# Shaping a nanobody against a DUF4365 protein

The target is a DUF4365 domain-containing protein from Chromobacteriaceae, or possibly one domain of it. Its binding site combines helix and strand residues with a loop near the C-terminus.

Target sequence: MTAWRLVAYKQLNARQKENYNFQKLAAALADYGFNCLRLTDDWEGADFIACHVDGQTFLKVQLKGRLAFDRKYCGKNIHIAFRDGDHFYLYPHDVLLNDVMALGLVKGSDSWEQKGTYHFSSLSQKQLNLLRPYRIAPYRR

Starting nanobody: QVQLQESGGGLVQAGGSLRLSCAASGNAVIFINMGWYRQAPGKEREFVAAITGDGSTSYADSVKGRFTISRDNAKNTVYLQMNSLKPEDTAVYYCASLLVGYWGQGTQVTVSS

Structure prediction before any mutation:
């Protein structure tokens, strides 16, 4: 018998972390009927398409390292997914952007006004509460 | 297509209760994370409550302890029990499929003083 060693997430390089997160996210979405198809190009800002077994629902998803917004996704029906700890979050970009702007964040910042991008370097409890509705819950328990 | 239909709105006196329902129908069975938003006249739509696929719930601070979200997966229906209603709760209430981004048509709730 071959015994495999666990590899800590922090030991992975950036591309390995991206692939790790995609596989884990796809596994979580599979419990909810999604088949995730990785894109070979940066097509329309999506890293993958999540296709539901209903044959009618398709999500264009960009995988990020953290909670982030980009003006180039506005109006594009793009979903953002990211990992925080043992949890994955999946949110419609424009919906959550509007929610955080209603709380007085993002709009007026230098990064948003000058570059059209905004990301959160860390998540406060208020931001975690805002994100909880968009948490992909583990199915098996 | 997922179709979301709210019901149960109406006029109620302050201190009263209402129960909203949101039935999901159509070809999609994406009843994973469901939620309620509301919009009062002249205000932006605001988050009210959510329930995740594993049954975990979240509430806006303004409704904690008064509102309860629940679901019946067999009926593809989510509920919002609203107790101790205040005039400030007056709004159109919208059901949403949060992860997918589908919205219902809304149901009016009016709380008179």
């Amino acid at each position: 018998m071959t015994a495999w060693r666990l590899v800590a997430y922090k030991q992975l390089n950036a591309r390995q972390k991206e692939n790790y997160n995609f596989q884990k996210l796809a596994a979580a979405l599979a419990d909810y009927g999604f088949n995730c198809l990785r894109l070979t190009d940066d097509w329309e800002g999506a890293d993958f398409i999540a296709c539901h077994v209903d044959g009618q629902t398709f999500l264009k998803v960009q995988l990020k390292g953290r909670l982030a917004f980009d003006r180039k996704y506005c109006g594009k029906n793009i979903h953002i997914a990211f990992r925080d700890g043992d949890h994955f979050y999946l949110y419609p970009h424009d919906v959550l952007l509007n929610d955080v702007m209603a709380l007085g964040l993002v709009k007026g910042s230098d990064s948003w006004e000058q570059k059209g991008t905004y990301h959160f370097s860390s998540l406060s409890q208020k931001q975690l509460n805002l994100l909880r509705p968009y948490r992909i819950a583990p199915y098996r328990r | 297509q997922v179709q979301l239909q709210e019901s149960g709105g109406g006029l109620v006196q302050a201190g009263g209760s209402l129960r909203l329902s949101c039935a999901a129908s159509g070809n999609a069975v994406i009843f994973i994370n469901m939620g309620w938003y509301r919009q009062a006249p002249g205000k932006e739509r605001e988050f009210v409550a959510a329930i995740t696929g594993d049954g975990s719930t979240s509430y806006a601070d303004s409704v904690k302890g008064r509102f309860t979200i629940s679901r019946d997966n067999a009926k593809n229906t989510v509920y919002l029990q609203m107790n101790s209603l205040k005039p400030e709760d007056t709004a159109v209430y919208y059901c949403a499929s949060l992860l997918v981004g589908y919205w219902g048509q809304g149901t009016q709730v009016t709380v008179s003083s």

All structures and outcomes here are computed predictions, untested by experiment. Residues are numbered sequentially along each chain, not by an antibody scheme. Each variant makes swaps in the parent, the best binder so far.

## Asn27Ser

Asn27 in CDR1 grazes target Asp54. Does serine make a better or a worse binder?

Neither; predicted binding stays comparable, and the parent stands. Ser27 hydrogen-bonds to target Asp54, but the pose shifts and binder Tyr37 loses its hydrogen bonds, perhaps offsetting the gain.

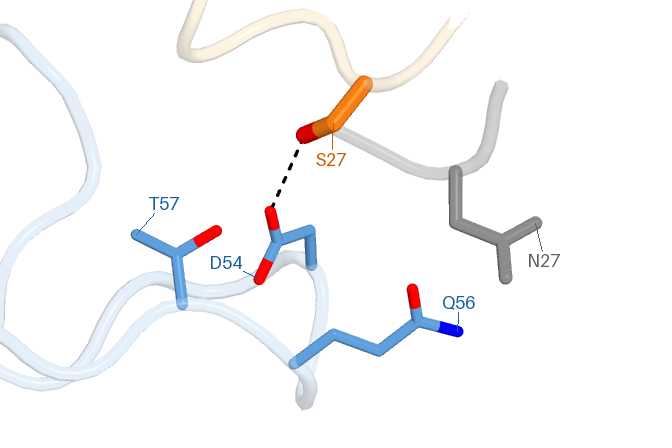
Asn27Ser beside target Asp54, Gln56 and Thr57, with the old side chain gray, the new orange and target residues blue. These views use one predicted model apiece and draw its polar contacts as dashes; the description keeps to bonds found in a majority of the models.

## Asn33Phe/Asp54Thr/Ser56Asp

Asn33 in CDR1 hydrogen-bonds to the backbone of target Pro133 and Arg135. In CDR2, Asp54 salt-bridges that arginine and rests against target Ala137, while Ser56 hydrogen-bonds to the arginine. Are these swaps positive, negative or null for affinity?

Strongly negative, by prediction. No reliable binding arrangement emerges. Disrupting the polar network is a plausible cause, though no single swap can be blamed.

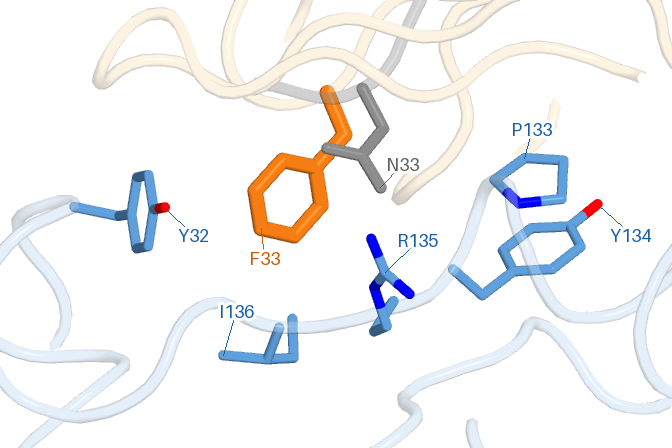
Asn33Phe with target Tyr32 and Pro133 through Ile136.

## Leu99Ile

Leu99 in CDR3 lies against target Leu90 and Tyr134, its backbone hydrogen-bonded to target His79. Is isoleucine affinity-enhancing, affinity-reducing or affinity-neutral?

Affinity-enhancing, as modelled, and this variant becomes the parent. Ile99 keeps those contacts and adds target Ile136. Elsewhere, binder Ser58 meets target Arg132 and binder Tyr37 loses its hydrogen bonds. Branching nearer the backbone probably fits this hydrophobic patch better.

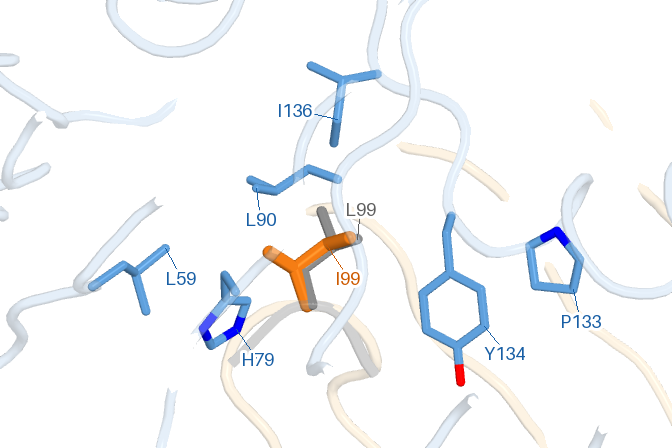
Leu99Ile among target His79, Leu90, Tyr134 and Ile136.

## Asn27Ser

In this parent, Asn27 has no lasting target contact. What consequence does serine have for binding?

Essentially none is predicted, so the parent stays. Ser27 only brushes target Asp54, apparently too lightly to matter.

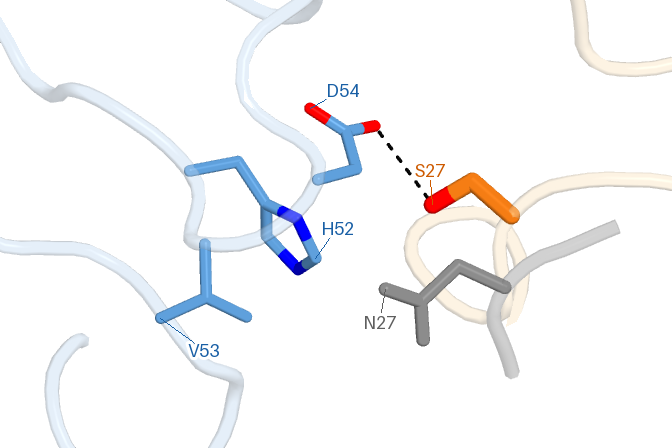
Asn27Ser near target His52, Val53 and Asp54.

## Val29Ser/Ile32Pro/Ile99Trp

In CDR1, Val29 grazes target His52 and Ile32 leans on target Tyr32. Ile99 touches target His79, Leu90, Tyr134 and Ile136. In which direction do these swaps shift affinity?

Downward; predicted affinity drops. Trp99 adds target Leu29, Tyr32 and Phe34 to its partners, and Pro32 still meets that tyrosine. However, the pose shifts, Ser29 sits free and binder Ile30 leaves target His52. Tryptophan's bulk or a reshaped CDR1 may outweigh the extra contacts.

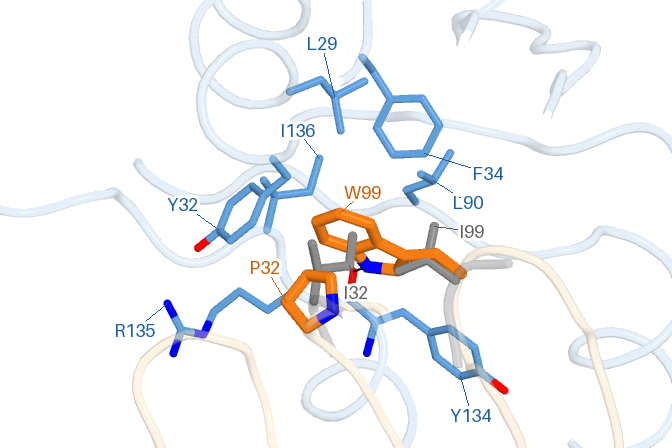
Ile99Trp and Ile32Pro with target Leu29, Tyr32, Phe34 and Tyr134.

## Thr52Pro

Thr52 in CDR2 lightly touches target Arg132 and Arg135. Does proline give a better or a worse binder?

A far worse one, by prediction. Pro52 keeps the same faint contacts, so these do not explain the result. Proline may strain the CDR2 backbone.

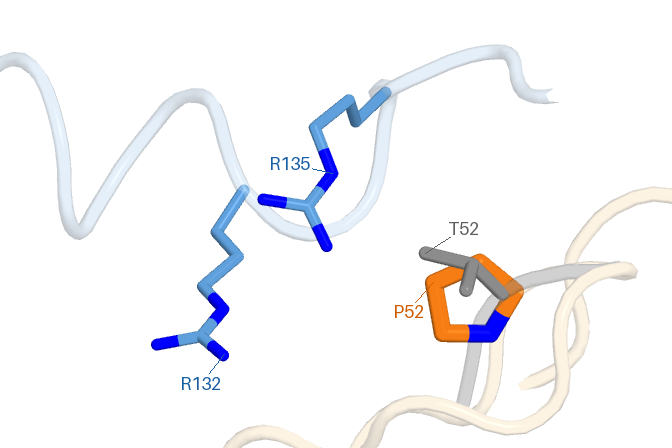
Thr52Pro beside target Arg132 and Arg135.

## Gly53Ser/Ser56Asp/Ser58Asn

In CDR2, Gly53 skims target Tyr32 and Tyr139, Ser56 hydrogen-bonds to target Arg135, and Ser58 rests on target Arg132. Is the effect on affinity positive, negative or null?

Null, most likely, in the model, and the parent remains. Ser53 hydrogen-bonds to target Tyr32, Asp56 salt-bridges target Arg132, and Asn58 bonds to the backbone of target Asn129. These polar contacts may merely repay the cost of shedding water.

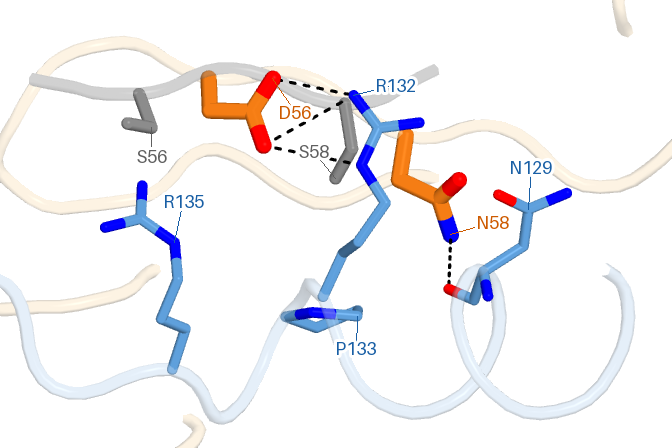
Ser58Asn and Ser56Asp with target Asn129, Arg132, Pro133 and Arg135.

## Ile99Val

Ile99 nestles against target Leu90, Tyr134 and Ile136. Does valine enhance affinity, reduce it or leave it alone?

It reduces predicted affinity. Val99 retains target Leu90 and the backbone bond to target His79, but loses the other packing. One carbon shorter, it seems too small to span the patch.

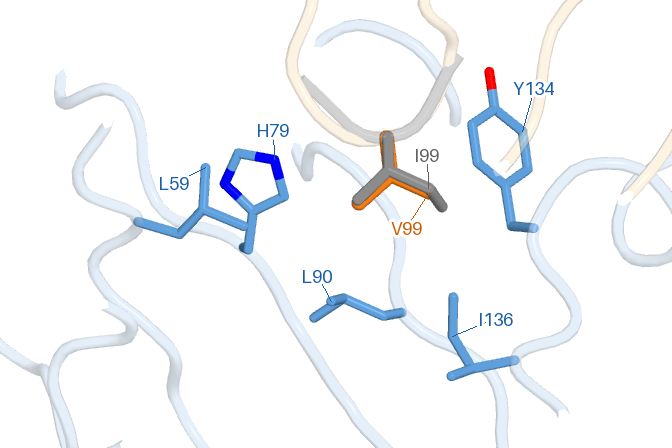
Ile99Val among target His79, Leu90, Tyr134 and Ile136.

## Asn33Arg/Leu98Ile/Ile99Asp

Asn33 bonds to the target loop's backbone, Leu98 in CDR3 brushes target Pro92, Pro133 and Tyr134, and Ile99 occupies the hydrophobic patch. What do these swaps do to binding?

Binding is expected to become much weaker, and the model finds no dependable placement. Burying aspartate or losing Asn33's bonds could each be costly, but the effects cannot be separated.

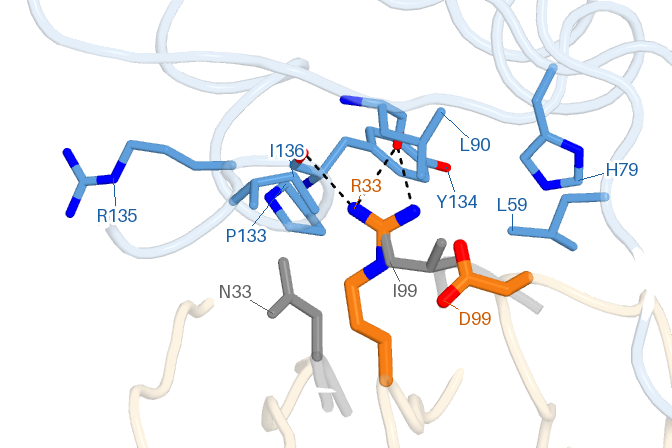
Asn33Arg and Ile99Asp with target His79, Leu90 and Pro133 through Ile136.

## Ile30Leu/Ser56Glu/Gly101Asn

Ile30 in CDR1 contacts target Phe34 and His52, Ser56 hydrogen-bonds to target Arg135, and Gly101 in CDR3 has no regular partner. Which way does affinity move?

Upward, by prediction, making this the parent. Glu56 lies along target Arg135 and salt-bridges it, while Asn101 meets target Val95. Leu30 disengages, but binder Asn27 bonds to target Asp54 and binder Val29 reaches target Phe34. Ile99 loses its packing with target Tyr134. The added charge pair may help, though credit belongs to the swaps jointly.

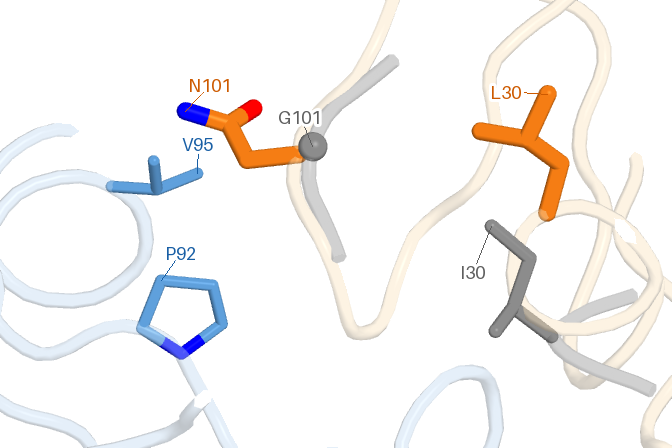
Ile30Leu and Gly101Asn with target Pro92 and Val95, the old binder overlaid on the new pose.

## Gly53Ser

Gly53 still just reaches target Tyr32 and Tyr139. Does serine alone make the binder better or worse?

Neither; modelled binding is comparable, and the parent is kept. Ser53 touches and hydrogen-bonds to target Tyr32, but binder Asp54 loses its backbone bond to that residue, suggesting an even trade.

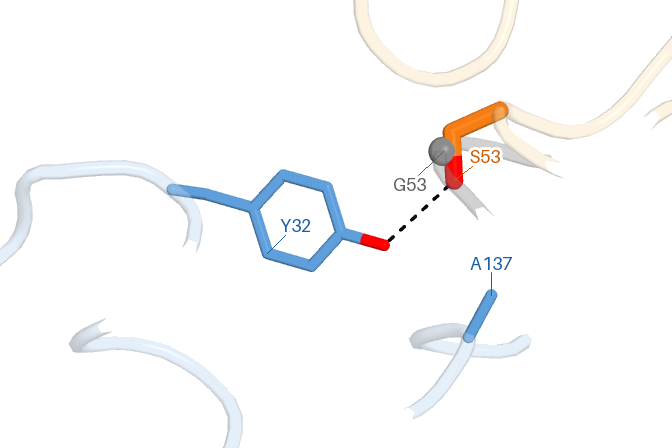
Gly53Ser beside target Tyr32 and Ala137.

## Asn33Asp

Asn33 hydrogen-bonds to the backbone of target Pro133 and Arg135. Is aspartate positive, negative or null for affinity?

Sharply negative, as computed. Asp33 loses those bonds and only skims target Pro133. Although similar in shape, aspartate lacks the amide's hydrogen-bond donor, which the target's backbone carbonyls probably need.

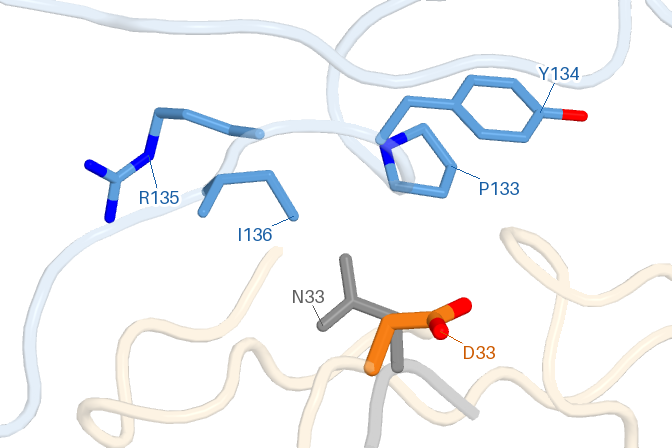
Asn33Asp facing target Pro133 through Ile136.

## Ile32Val

Ile32 sits against target Tyr32 and Phe34. Is valine affinity-enhancing, affinity-reducing or affinity-neutral?

Affinity-reducing, in the model. Val32 keeps the tyrosine but loses the phenylalanine, and binder Asn27 and Val29 also lose contacts. Isoleucine's extra reach likely helps seat CDR1.

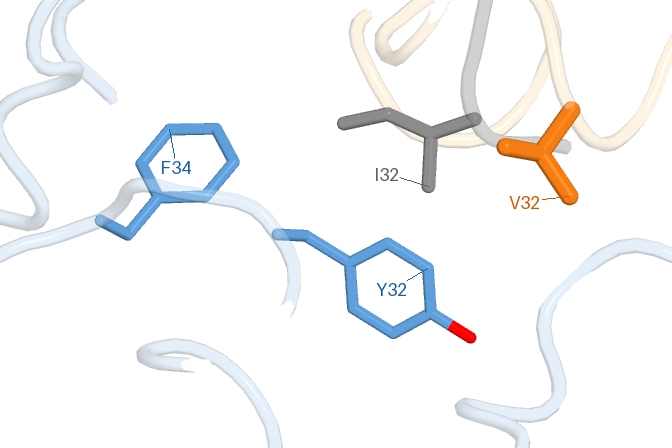
Ile32Val beside target Tyr32 and Phe34.

## Asp54Met

Binder Asp54 salt-bridges target Arg135, and its backbone hydrogen-bonds to target Tyr32. What consequence does methionine have for binding?

Predicted binding becomes weaker. Met54 finds no stable partner, presumably because an uncharged side chain cannot sustain the pairing with arginine.

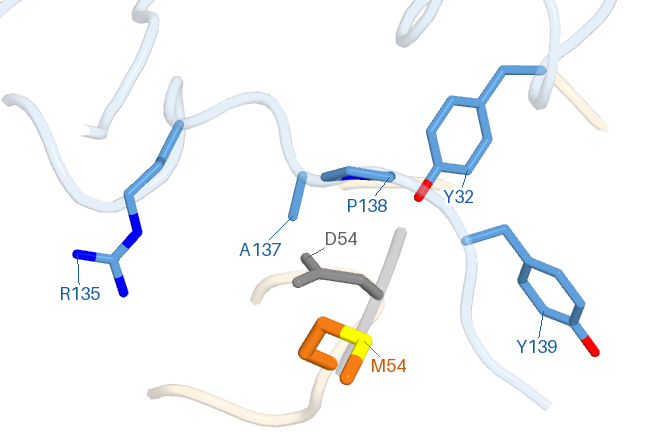
Asp54Met near target Tyr32, Arg135, Ala137 and Tyr139.

## Asp54Glu/Ser58Asp/Val100Ala

Binder Asp54 holds target Arg135 and Tyr32. Ser58 grazes target Arg132 and Pro133, and Val100 in CDR3 brushes target Thr57 and Leu59. In which direction does affinity shift?

Steeply downward, by prediction. Glu54 trades both partners for target Tyr139, Asp58 salt-bridges target Arg132, and Ala100 makes only faint contacts. Glutamate may be too long for the original bridge, though the other swaps could contribute.

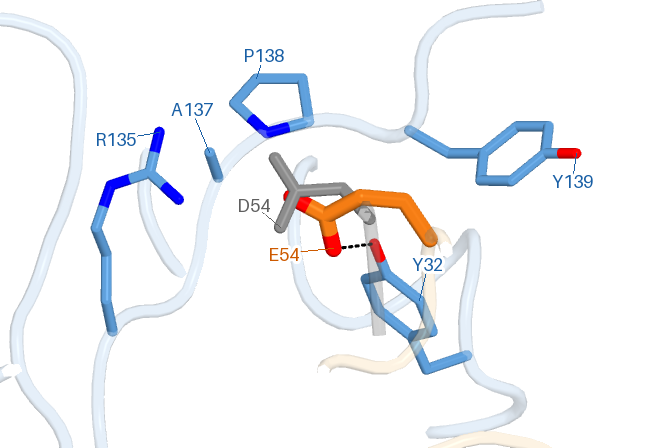
Asp54Glu near target Tyr32, Arg135 and Tyr139.

## Gly53Leu/Ser58Phe/Ile99Arg

Gly53 and Ser58 touch the target only lightly, while Ile99 contacts target His79 and Ile136. Is this variant a better or a worse binder?

A much worse binder, as predicted. Leu53 sits free, Phe58 covers target Arg132 and Pro133, and Arg99 keeps isoleucine's partners. The pose shifts, and Arg99 bonds to the backbone of target Arg135 while binder Asn33 loses that bond. A long, charged residue at the hydrophobic patch may be responsible, but it is not tested alone.

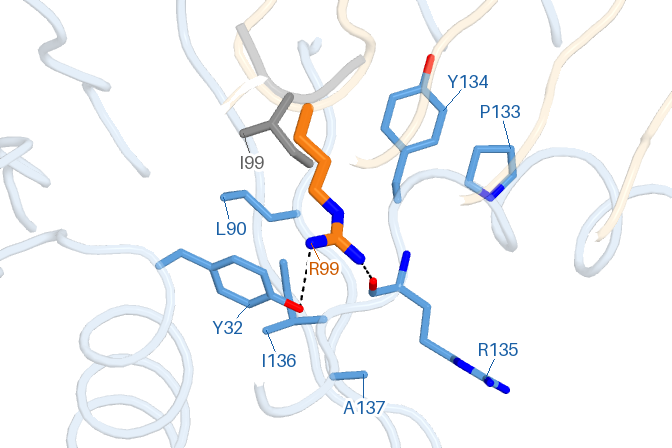
Ile99Arg among target Leu90, Tyr134, Arg135 and Ile136.

## What this target wants

The best design carries Ile30Leu/Ser56Glu/Leu99Ile/Gly101Asn. Its interface is confidently modelled, and it is predicted to bind far better than the starting nanobody.

Final sequence: QVQLQESGGGLVQAGGSLRLSCAASGNAVLFINMGWYRQAPGKEREFVAAITGDGETSYADSVKGRFTISRDNAKNTVYLQMNSLKPEDTAVYYCASLIVNYWGQGTQVTVSS

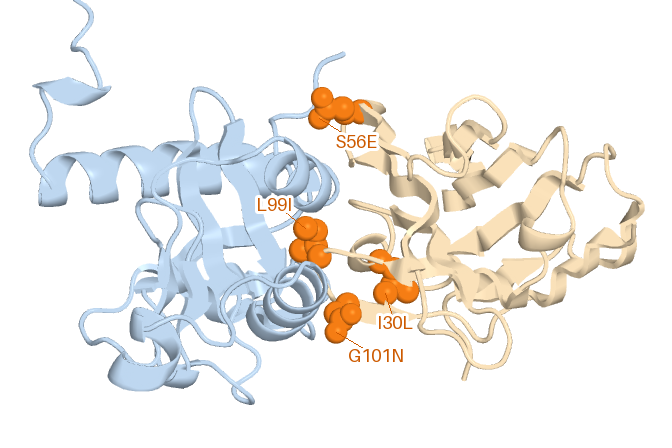
The final complex, with the target pale blue, the binder pale orange and side chains that differ from the start as orange spheres.

The predictions favor a precise polar grip on the target loop. Binder position 33 suits asparagine, whose amide bonds to the backbone of target Pro133 and Arg135, and position 54 suits aspartate, paired with that arginine. Binder Glu56 adds another bridge, though its benefit is seen only alongside Leu30 and Asn101.

They also favor well-fitted hydrophobic side chains: isoleucine at binder position 32 against target Tyr32 and Phe34, and at 99 against target Ile136. Binder Phe47, Ala50 and Leu98 surround target Pro133, while binder Val29 covers target Phe34, His52 and Thr57.

In the binder, the predictions argue against replacing Asn33 or Asp54, shortening either isoleucine, or placing proline at 52. Bulky or charged residues at 99 also look unfavorable, though they appear only in combined swaps. Extra hydrogen bonds from serine at 27 or 53 bring no predicted gain.